Designing a minibinder against Pedobacter valyl-tRNA synthetase

The starting design is an 80-residue minibinder whose four helices gather around the hydrophobic N-terminal helix of its target, a sequence from Pedobacter valyl-tRNA synthetase.

Target sequence: MKNIFLFGILFLLANFSFGQKLDKKQWINFYKEYATYRCLCEVTDNKVEQYLSTKKDVSFSVHSEFLGTYIEKADSIGRDFAKNMRPIQVDKENDLFGMNTNFKNCLLFYKSKSLDSIAKKSYQGFSKGR

Starting design: SLAEEVMSAAKEAADLMKKLGFSEKDIVDFTEKALDKFAAENPDVGKLIDDGFSSIEEYQRAQIMFLKYLIKALKEKLAQ

The predicted pose of the binder on its target:
Amino acid sequence: MKNIFLFGILFLLANFSFGQKLDKKQWINFYKEYATYRCLCEVTDNKVEQYLSTKKDVSFSVHSEFLGTYIEKADSIGRDFAKNMRPIQVDKENDLFGMNTNFKNCLLFYKSKSLDSIAKKSYQGFSKGR
Amino acid sequence: SLAEEVMSAAKEAADLMKKLGFSEKDIVDFTEKALDKFAAENPDVGKLIDDGFSSIEEYQRAQIMFLKYLIKALKEKLAQ
Repeated sequence: MKNIFLFGILFLLANFSFGQKLDKKQWINFYKEYATYRCLCEVTDNKVEQYLSTKKDVSFSVHSEFLGTYIEKADSIGRDFAKNMRPIQVDKENDLFGMNTNFKNCLLFYKSKSLDSIAKKSYQGFSKGR
Repeated sequence: SLAEEVMSAAKEAADLMKKLGFSEKDIVDFTEKALDKFAAENPDVGKLIDDGFSSIEEYQRAQIMFLKYLIKALKEKLAQ
């Protein structure tokens, strides 16, 4: 009957009524997801972002609502990681010259200890209301 | 924008629910009952809610209409 519409309304109401908070694990995952998403945007010259917008894909819509001001930090972390990527370091005569694994590197970034540590530190600041 | 109106109306409804001391169960129960009444009173919108929306704008307009209805119902309850 009204399952999707009702769920959407209840999600919004719970978010505002209780300061709907993801648990620690979920919040950290949302942070890492967003940082990875922005990494992918950077390595594709924003084509990933354009694709989601064009297709009305809302996969990352809720992240801004739950992360608060930490959305900007997650964005910066993802973009900076992408900008520091290096091409495959080989001589010009090598078959791999001019090639990269940037897209996969963003996926590996999601699993990385460095991003996990950053997200956990960010959660500590978030959970204290700051 | 329609998104800003949805968020603003949702926040107002949530603030009224806080004033009423609603638990999570109270929010679900009150909202579900209000939606059933809203759909009965607005059959064209009720049919869209049941059948699905053809655009995000149509969806957001329905959200705004329902949230305003919900706000009115919450204000009436708060006045009691």

The binder's first helix lies against target Leu12, Leu13 and Phe16, and its second runs from target Phe18 back to Lys2. The third and fourth close around target Phe5, with the fourth also covering Ile9. All structures and changes in binding described here come from computation, with nothing measured. Each variant is compared with the parent sequence, the best design up to that point.

What does I49V do in the binder's third helix? Predicted binding stays about the same. Like isoleucine, the smaller valine rests against target Lys2 and Phe5, and the model adds a backbone-to-backbone hydrogen bond with Lys2. The missing carbon seems dispensable, and the parent sequence is unchanged.

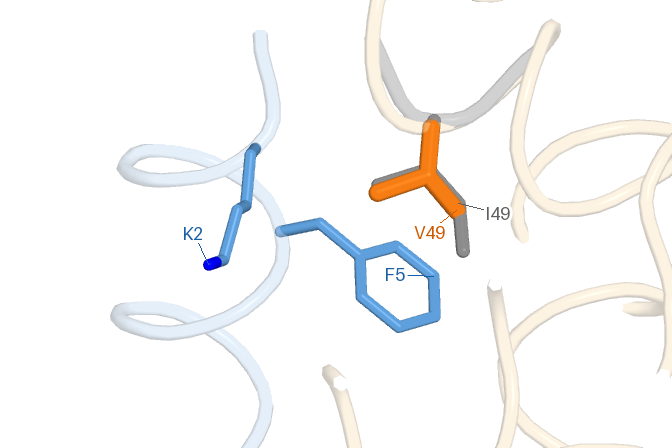
I49V beside target Lys2 and Phe5, with the old side chain gray, the new one orange and target residues blue. In every panel, a dashed line is a polar contact in that particular model; the text goes by what most predictions agree on, which may be fewer bonds.

How does V28M fare in the second helix? It makes no appreciable difference to predicted binding. Valine and methionine both lie against target Leu10, and the longer side chain finds no new partner. Val28 stays.

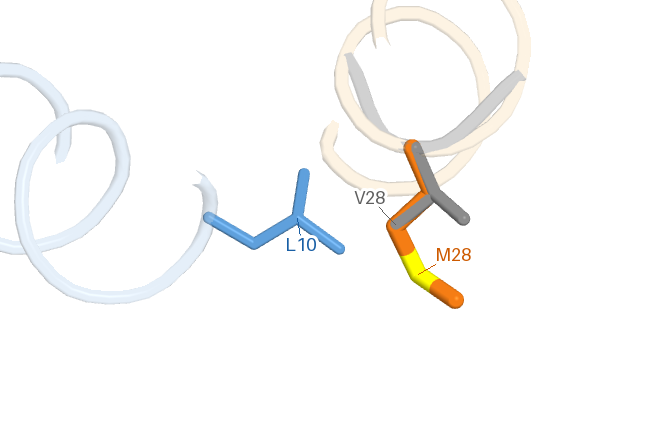
V28M beside target Leu10.

What happens when A10E is paired with E24Q? The pair is predicted to weaken binding and is dropped. Binder Ala10 sits against target Leu12 and Phe16, and Glu24 against Phe18. The variant cannot be placed reliably, so its contacts are unknown. A charge among those nonpolar side chains could be costly, but either substitution may be responsible.

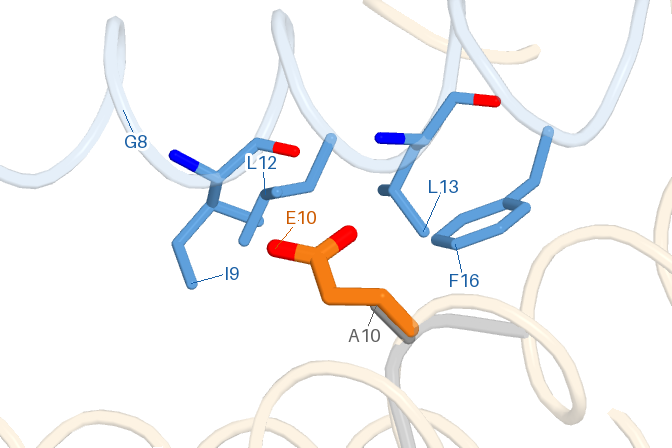
A10E with target Leu12, Leu13 and Phe16.

And A10F on its own? This substitution is predicted to weaken binding, so Ala10 remains. No dependable model of the complex emerges. Phenylalanine matches the hydrophobic character of target Leu12 and Phe16, which suggests a problem of size: a ring may not fit where alanine's methyl group does.

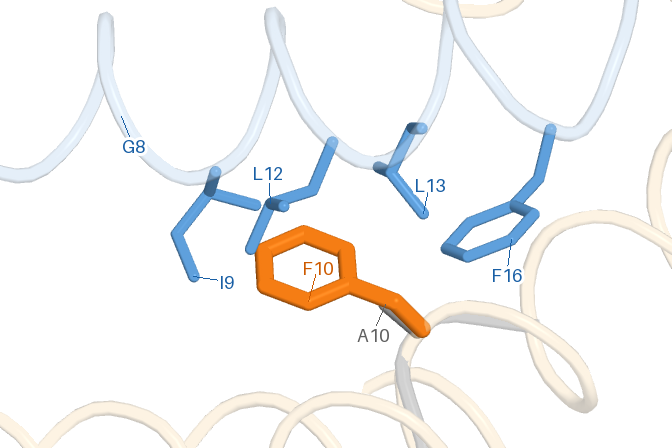
A10F with target Leu12, Leu13 and Phe16.

What comes of A14K with I49A? Binding is predicted to weaken, and neither is kept. In the parent sequence, Ala14 meets target Phe16 while Ile49 meets Lys2 and Phe5. The new arrangement is uncertain. Lysine could crowd one site, or alanine could leave a gap at the other.

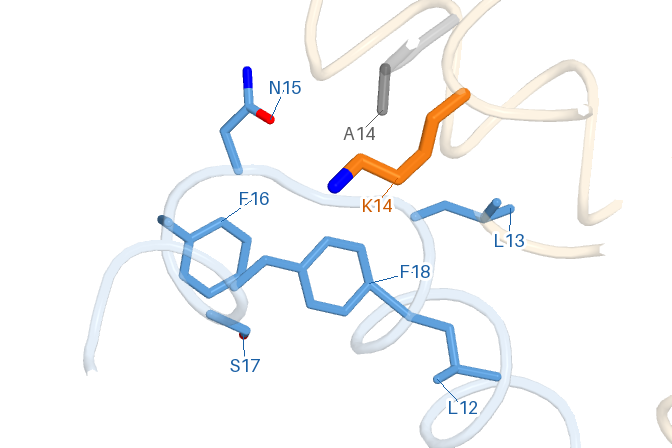
A14K with target Leu13, Phe16 and Ser17.

How does the fourth helix respond to F66E? The substitution is predicted to weaken binding greatly and is rejected. Binder Phe66 nestles against target Phe5 and Ile9, whereas the glutamate variant has no trustworthy placement. Burying a carboxylate here would probably strip it of water without supplying a polar partner.

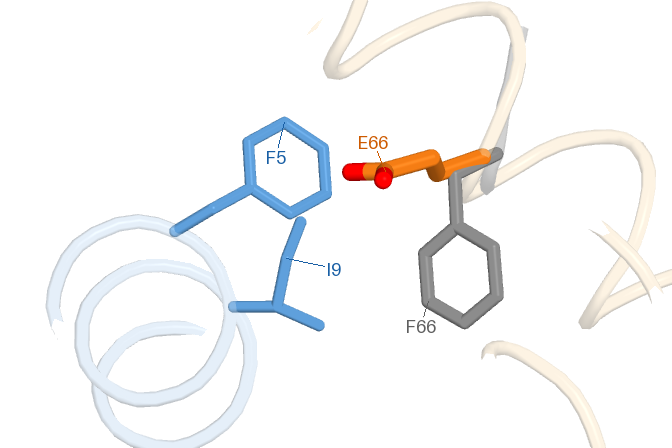
F66E with target Phe5 and Ile9.

What about M7Q, I49M and Q63A together? They are predicted to weaken binding, and the parent sequence stands. Binder Met7 covers target Leu12 and Phe16, Ile49 touches Lys2 and Phe5, and Gln63 touches Phe5 and Ile9. With both ends of the target helix affected and no reliable complex to inspect, the cause cannot be singled out.

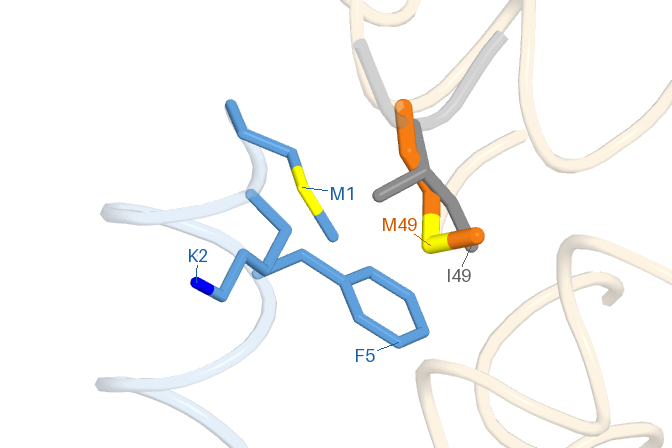
I49M with target Met1, Lys2 and Phe5.

What follows from K11W and E32L? Weaker binding is predicted, so both are set aside. Binder Lys11 leans on target Phe16 and Glu32 on Leu6, presumably through their carbon chains. Hydrophobic replacements look reasonable for such partners, yet the variant's position is unresolved and contacts cannot explain the loss.

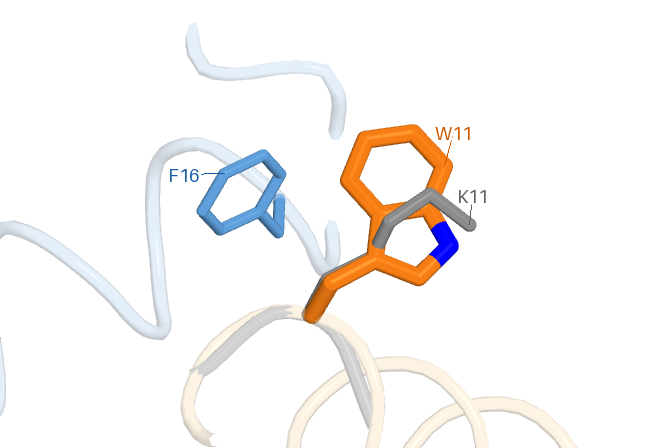
K11W beside target Phe16.

How do A3S, S54K and Y59R act in combination? They are predicted to strengthen binding greatly, and this variant becomes the parent sequence. Binder Ala3 and Ser54 had no consistent target contact. Now Ser3 hydrogen-bonds to target Glu72, while Lys54 only grazes Glu49 and Ser53. Where Tyr59 lay against target Phe5, Arg59 forms a salt bridge with Glu65 and a hydrogen bond to the backbone of Ser61. Binder Ile56 also comes to rest on target Ser64. The gain plausibly reflects a grip on this second, more polar surface, though no one substitution can be credited.

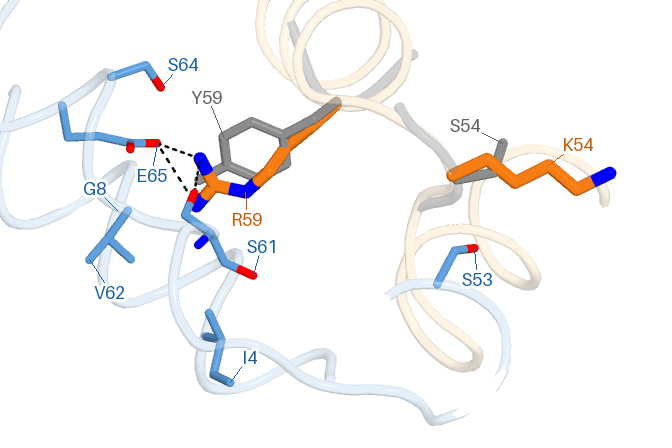
Y59R and S54K with target Ser53, Ser61, Ser64 and Glu65.

What does V28K do on this parent sequence? It is predicted to weaken binding and is not adopted. Lysine lies against target Leu10 as valine did, and binder Ser3 picks up a contact with target Thr69. Nothing in these contacts accounts for the decline.

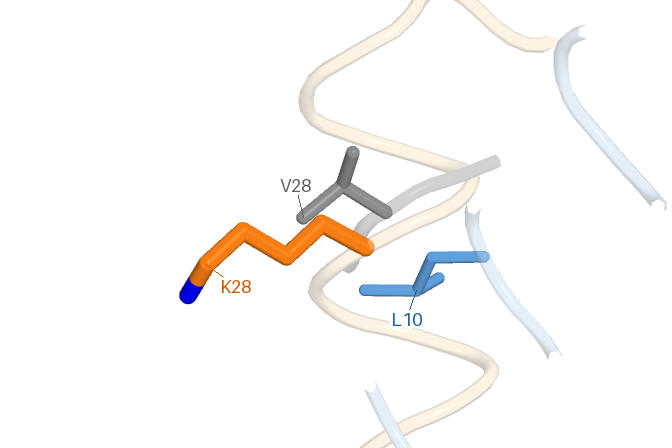
V28K beside target Leu10.

What is the effect of K11G with L35Y? Predicted binding weakens sharply, and the pair is discarded. Glycine scarcely reaches target Phe16, which Lys11 covered, and may also loosen the helix. Tyr35 keeps leucine's contacts with target Phe5 and Leu6 but loses Lys2. Hydrogen bonds from binder Ser1 to target Glu72 and from binder Ile49 to Lys2 vanish, as does the contact of binder Met7 with target Gly68, suggesting a wider shift.

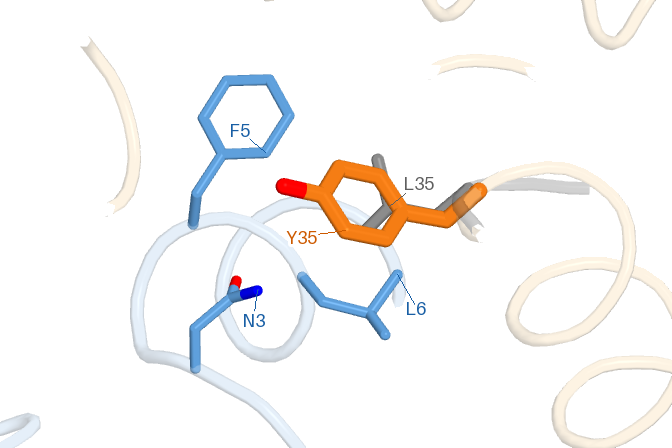
L35Y with target Asn3, Phe5 and Leu6.

How do I27F and F53Y fare? Together they are predicted to weaken binding greatly, so neither carries forward. Binder Ile27 fits against target Leu13 and Phe18, and Phe53, in a loop, against Phe5. The variant yields no convincing complex. Either the added ring or the added hydroxyl might disturb a close nonpolar fit.

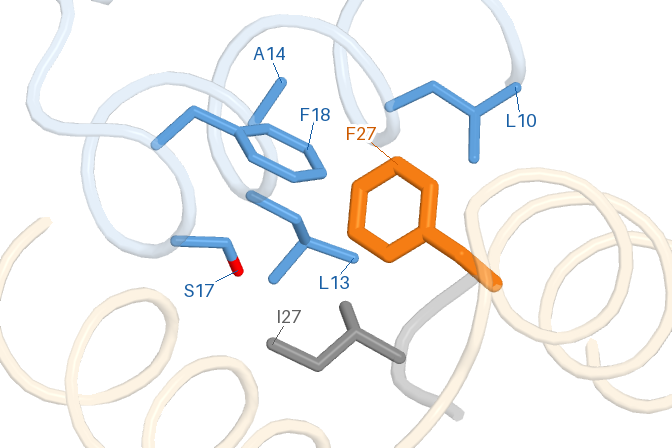
I27F with target Leu10, Leu13 and Phe18.

What does M7Q do alone? A large weakening of binding is predicted, and Met7 is retained. Methionine spans target Leu12, Phe16 and Gly68, while glutamine holds only Phe16. Binder Ser3 gains target Thr69, but Ser1 loses its hydrogen bond to Glu72, Lys18 loses its bond to the Phe16 backbone, and Ile27 leaves Phe18. The two side chains are similar in length, so the polar amide is the likely problem.

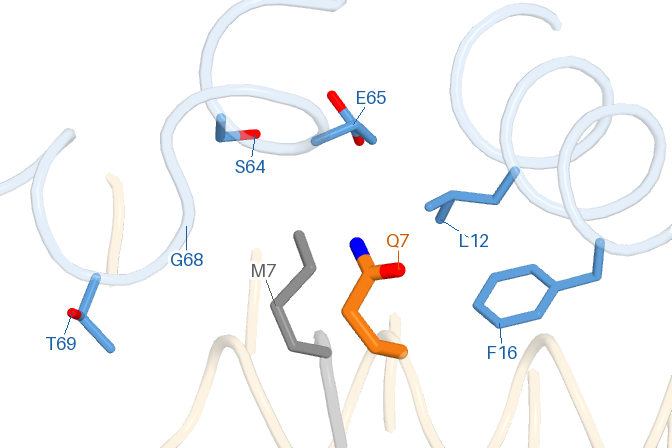
M7Q with target Leu12, Phe16 and Gly68.

What happens with A14H, I27N and D50M? The set is predicted to weaken binding severely and is dropped. Binder His14 keeps alanine's contact with target Phe16, touches Ser17 and hydrogen-bonds to the Leu13 backbone. Met50 settles on target Lys2, which Asp50 only brushed, and Arg59 gains a hydrogen bond to Ser64. However, Asn27 gives up isoleucine's hold on target Leu13 and Phe18 and merely skims Leu10. Binder Ser1 and Ser3 release target Glu72, and Met7 leaves Gly68. These losses appear to outweigh the additions.

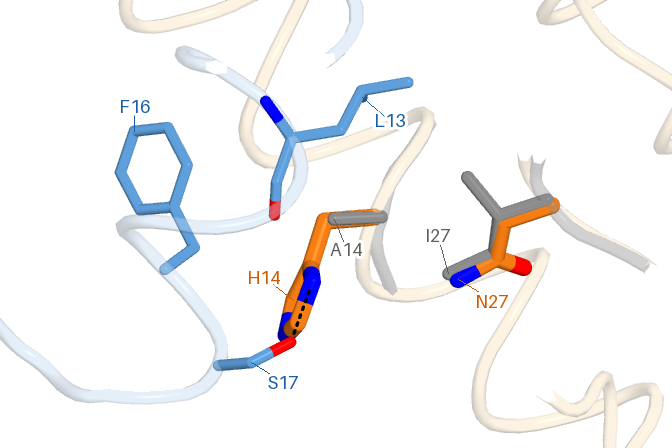
A14H and I27N with target Leu13, Phe16 and Ser17.

What results from K54N, I56L and R59G? Much weaker binding is predicted, leaving the parent sequence in place. Asn54 loses lysine's faint contacts, and Leu56 keeps none of isoleucine's with target Tyr34, Ser64 and Ile71. Gly59 just brushes target Phe5 and lacks arginine's links to Ser61 and Glu65. Binder Ser1 and Ser3 also lose target Glu72, and Met7 loses Leu12. The hold on the second surface seems largely undone.

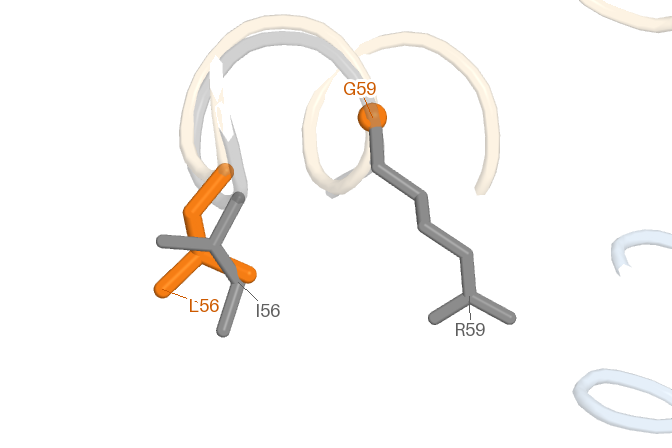
R59G and I56L, with no target residue near enough to be drawn.

How about E24G with V28I? This pairing is predicted to weaken binding greatly and is not kept. Ile28 meets target Leu10 as valine does, but Gly24 hardly reaches Phe18, on which glutamate rested. Binder Arg59 gains a hydrogen bond to target Ser64, while Ile56 loses that residue and Ser1 loses Glu72. Glycine, a poor helix former, is the likelier cause, though it is not tested alone.

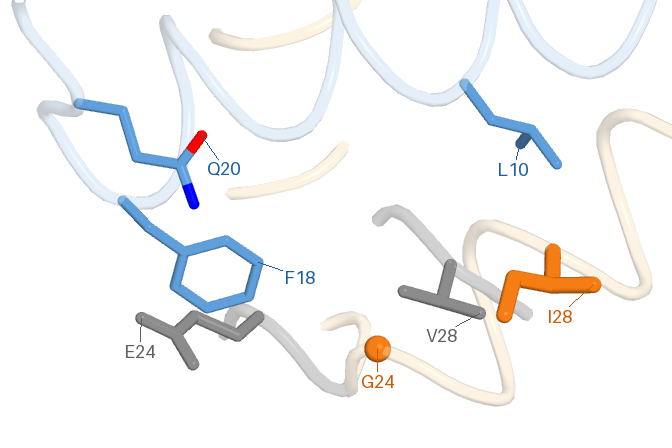
V28I and E24G with target Leu10, Phe18 and Gln20.

What does A39E with I49V bring? The pair is predicted to strengthen binding, and both enter the parent sequence. Binder Ala39 had no lasting contact, whereas Glu39 lies along target Lys2 and forms a salt bridge with it. Val49 preserves isoleucine's contacts with Lys2 and Phe5, including the backbone hydrogen bond. Since I49V alone made little difference in the starting design, the new charge pair is the probable source of the gain.

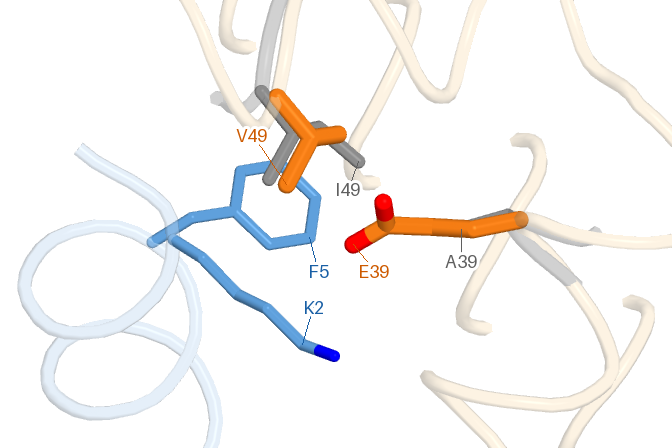
I49V and A39E with target Lys2 and Phe5.

What does V28K do with Glu39 and Val49 in place? Here it is predicted to strengthen binding and is kept. Lysine makes only glancing contact with target Leu10, where valine sat closely, and binder Arg59 gains a hydrogen bond to target Ser64. That bond also appears in variants predicted to bind much more weakly, so it is an incomplete explanation. The opposite result for V28K earlier suggests that its effect depends on the surrounding sequence.

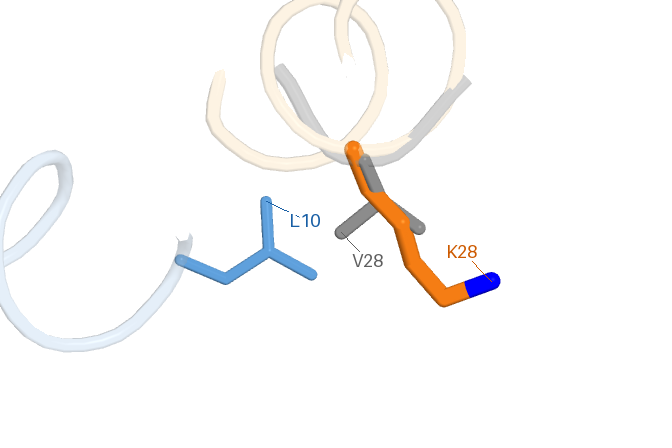
V28K beside target Leu10.

This variant is the best design overall. It carries A3S, V28K, A39E, I49V, S54K and Y59R, has a confidently modelled interface, and is predicted to bind far more strongly than the starting design.

Final design: SLSEEVMSAAKEAADLMKKLGFSEKDIKDFTEKALDKFEAENPDVGKLVDDGFKSIEERQRAQIMFLKYLIKALKEKLAQ

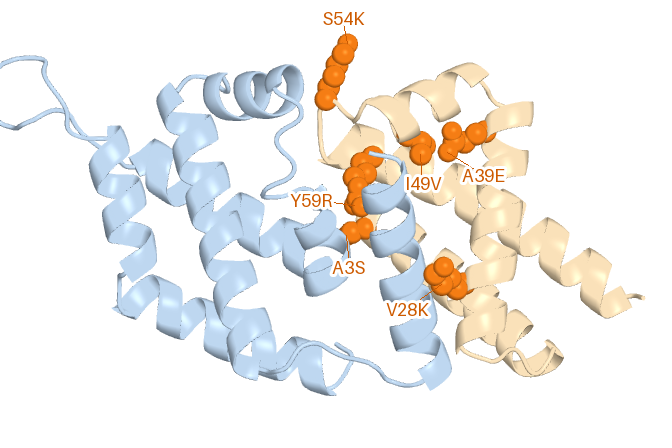
The final complex, with the target pale blue, the binder pale orange and side chains that differ from the start shown as orange spheres.

The predictions favor a close, nonpolar fit around the target's N-terminal helix. The clearest cases are binder Met7 against target Leu12 and Phe16, small Ala10 beside it, and Phe66 against target Phe5 and Ile9. Combined substitutions give less direct support for keeping Ala14, Ile27, Leu35 and Phe53. Binder position 49 accepts isoleucine or valine, while the preference at 28 depends on context.

Around that core, the predictions favor complementary polar groups: binder Glu39, alongside Asp36, for target Lys2; Ser1 and Ser3 for target Glu72; and Arg59 for target Ser61, Ser64 and Glu65, with Ile56 nestled against Ser64 and Ile71. They argue against a bulky ring at binder position 10, a polar amide at 7 and a negative charge at 66. More tentatively, since these changes come only in combinations, they also disfavor glycine at helical positions 11, 24 and 59.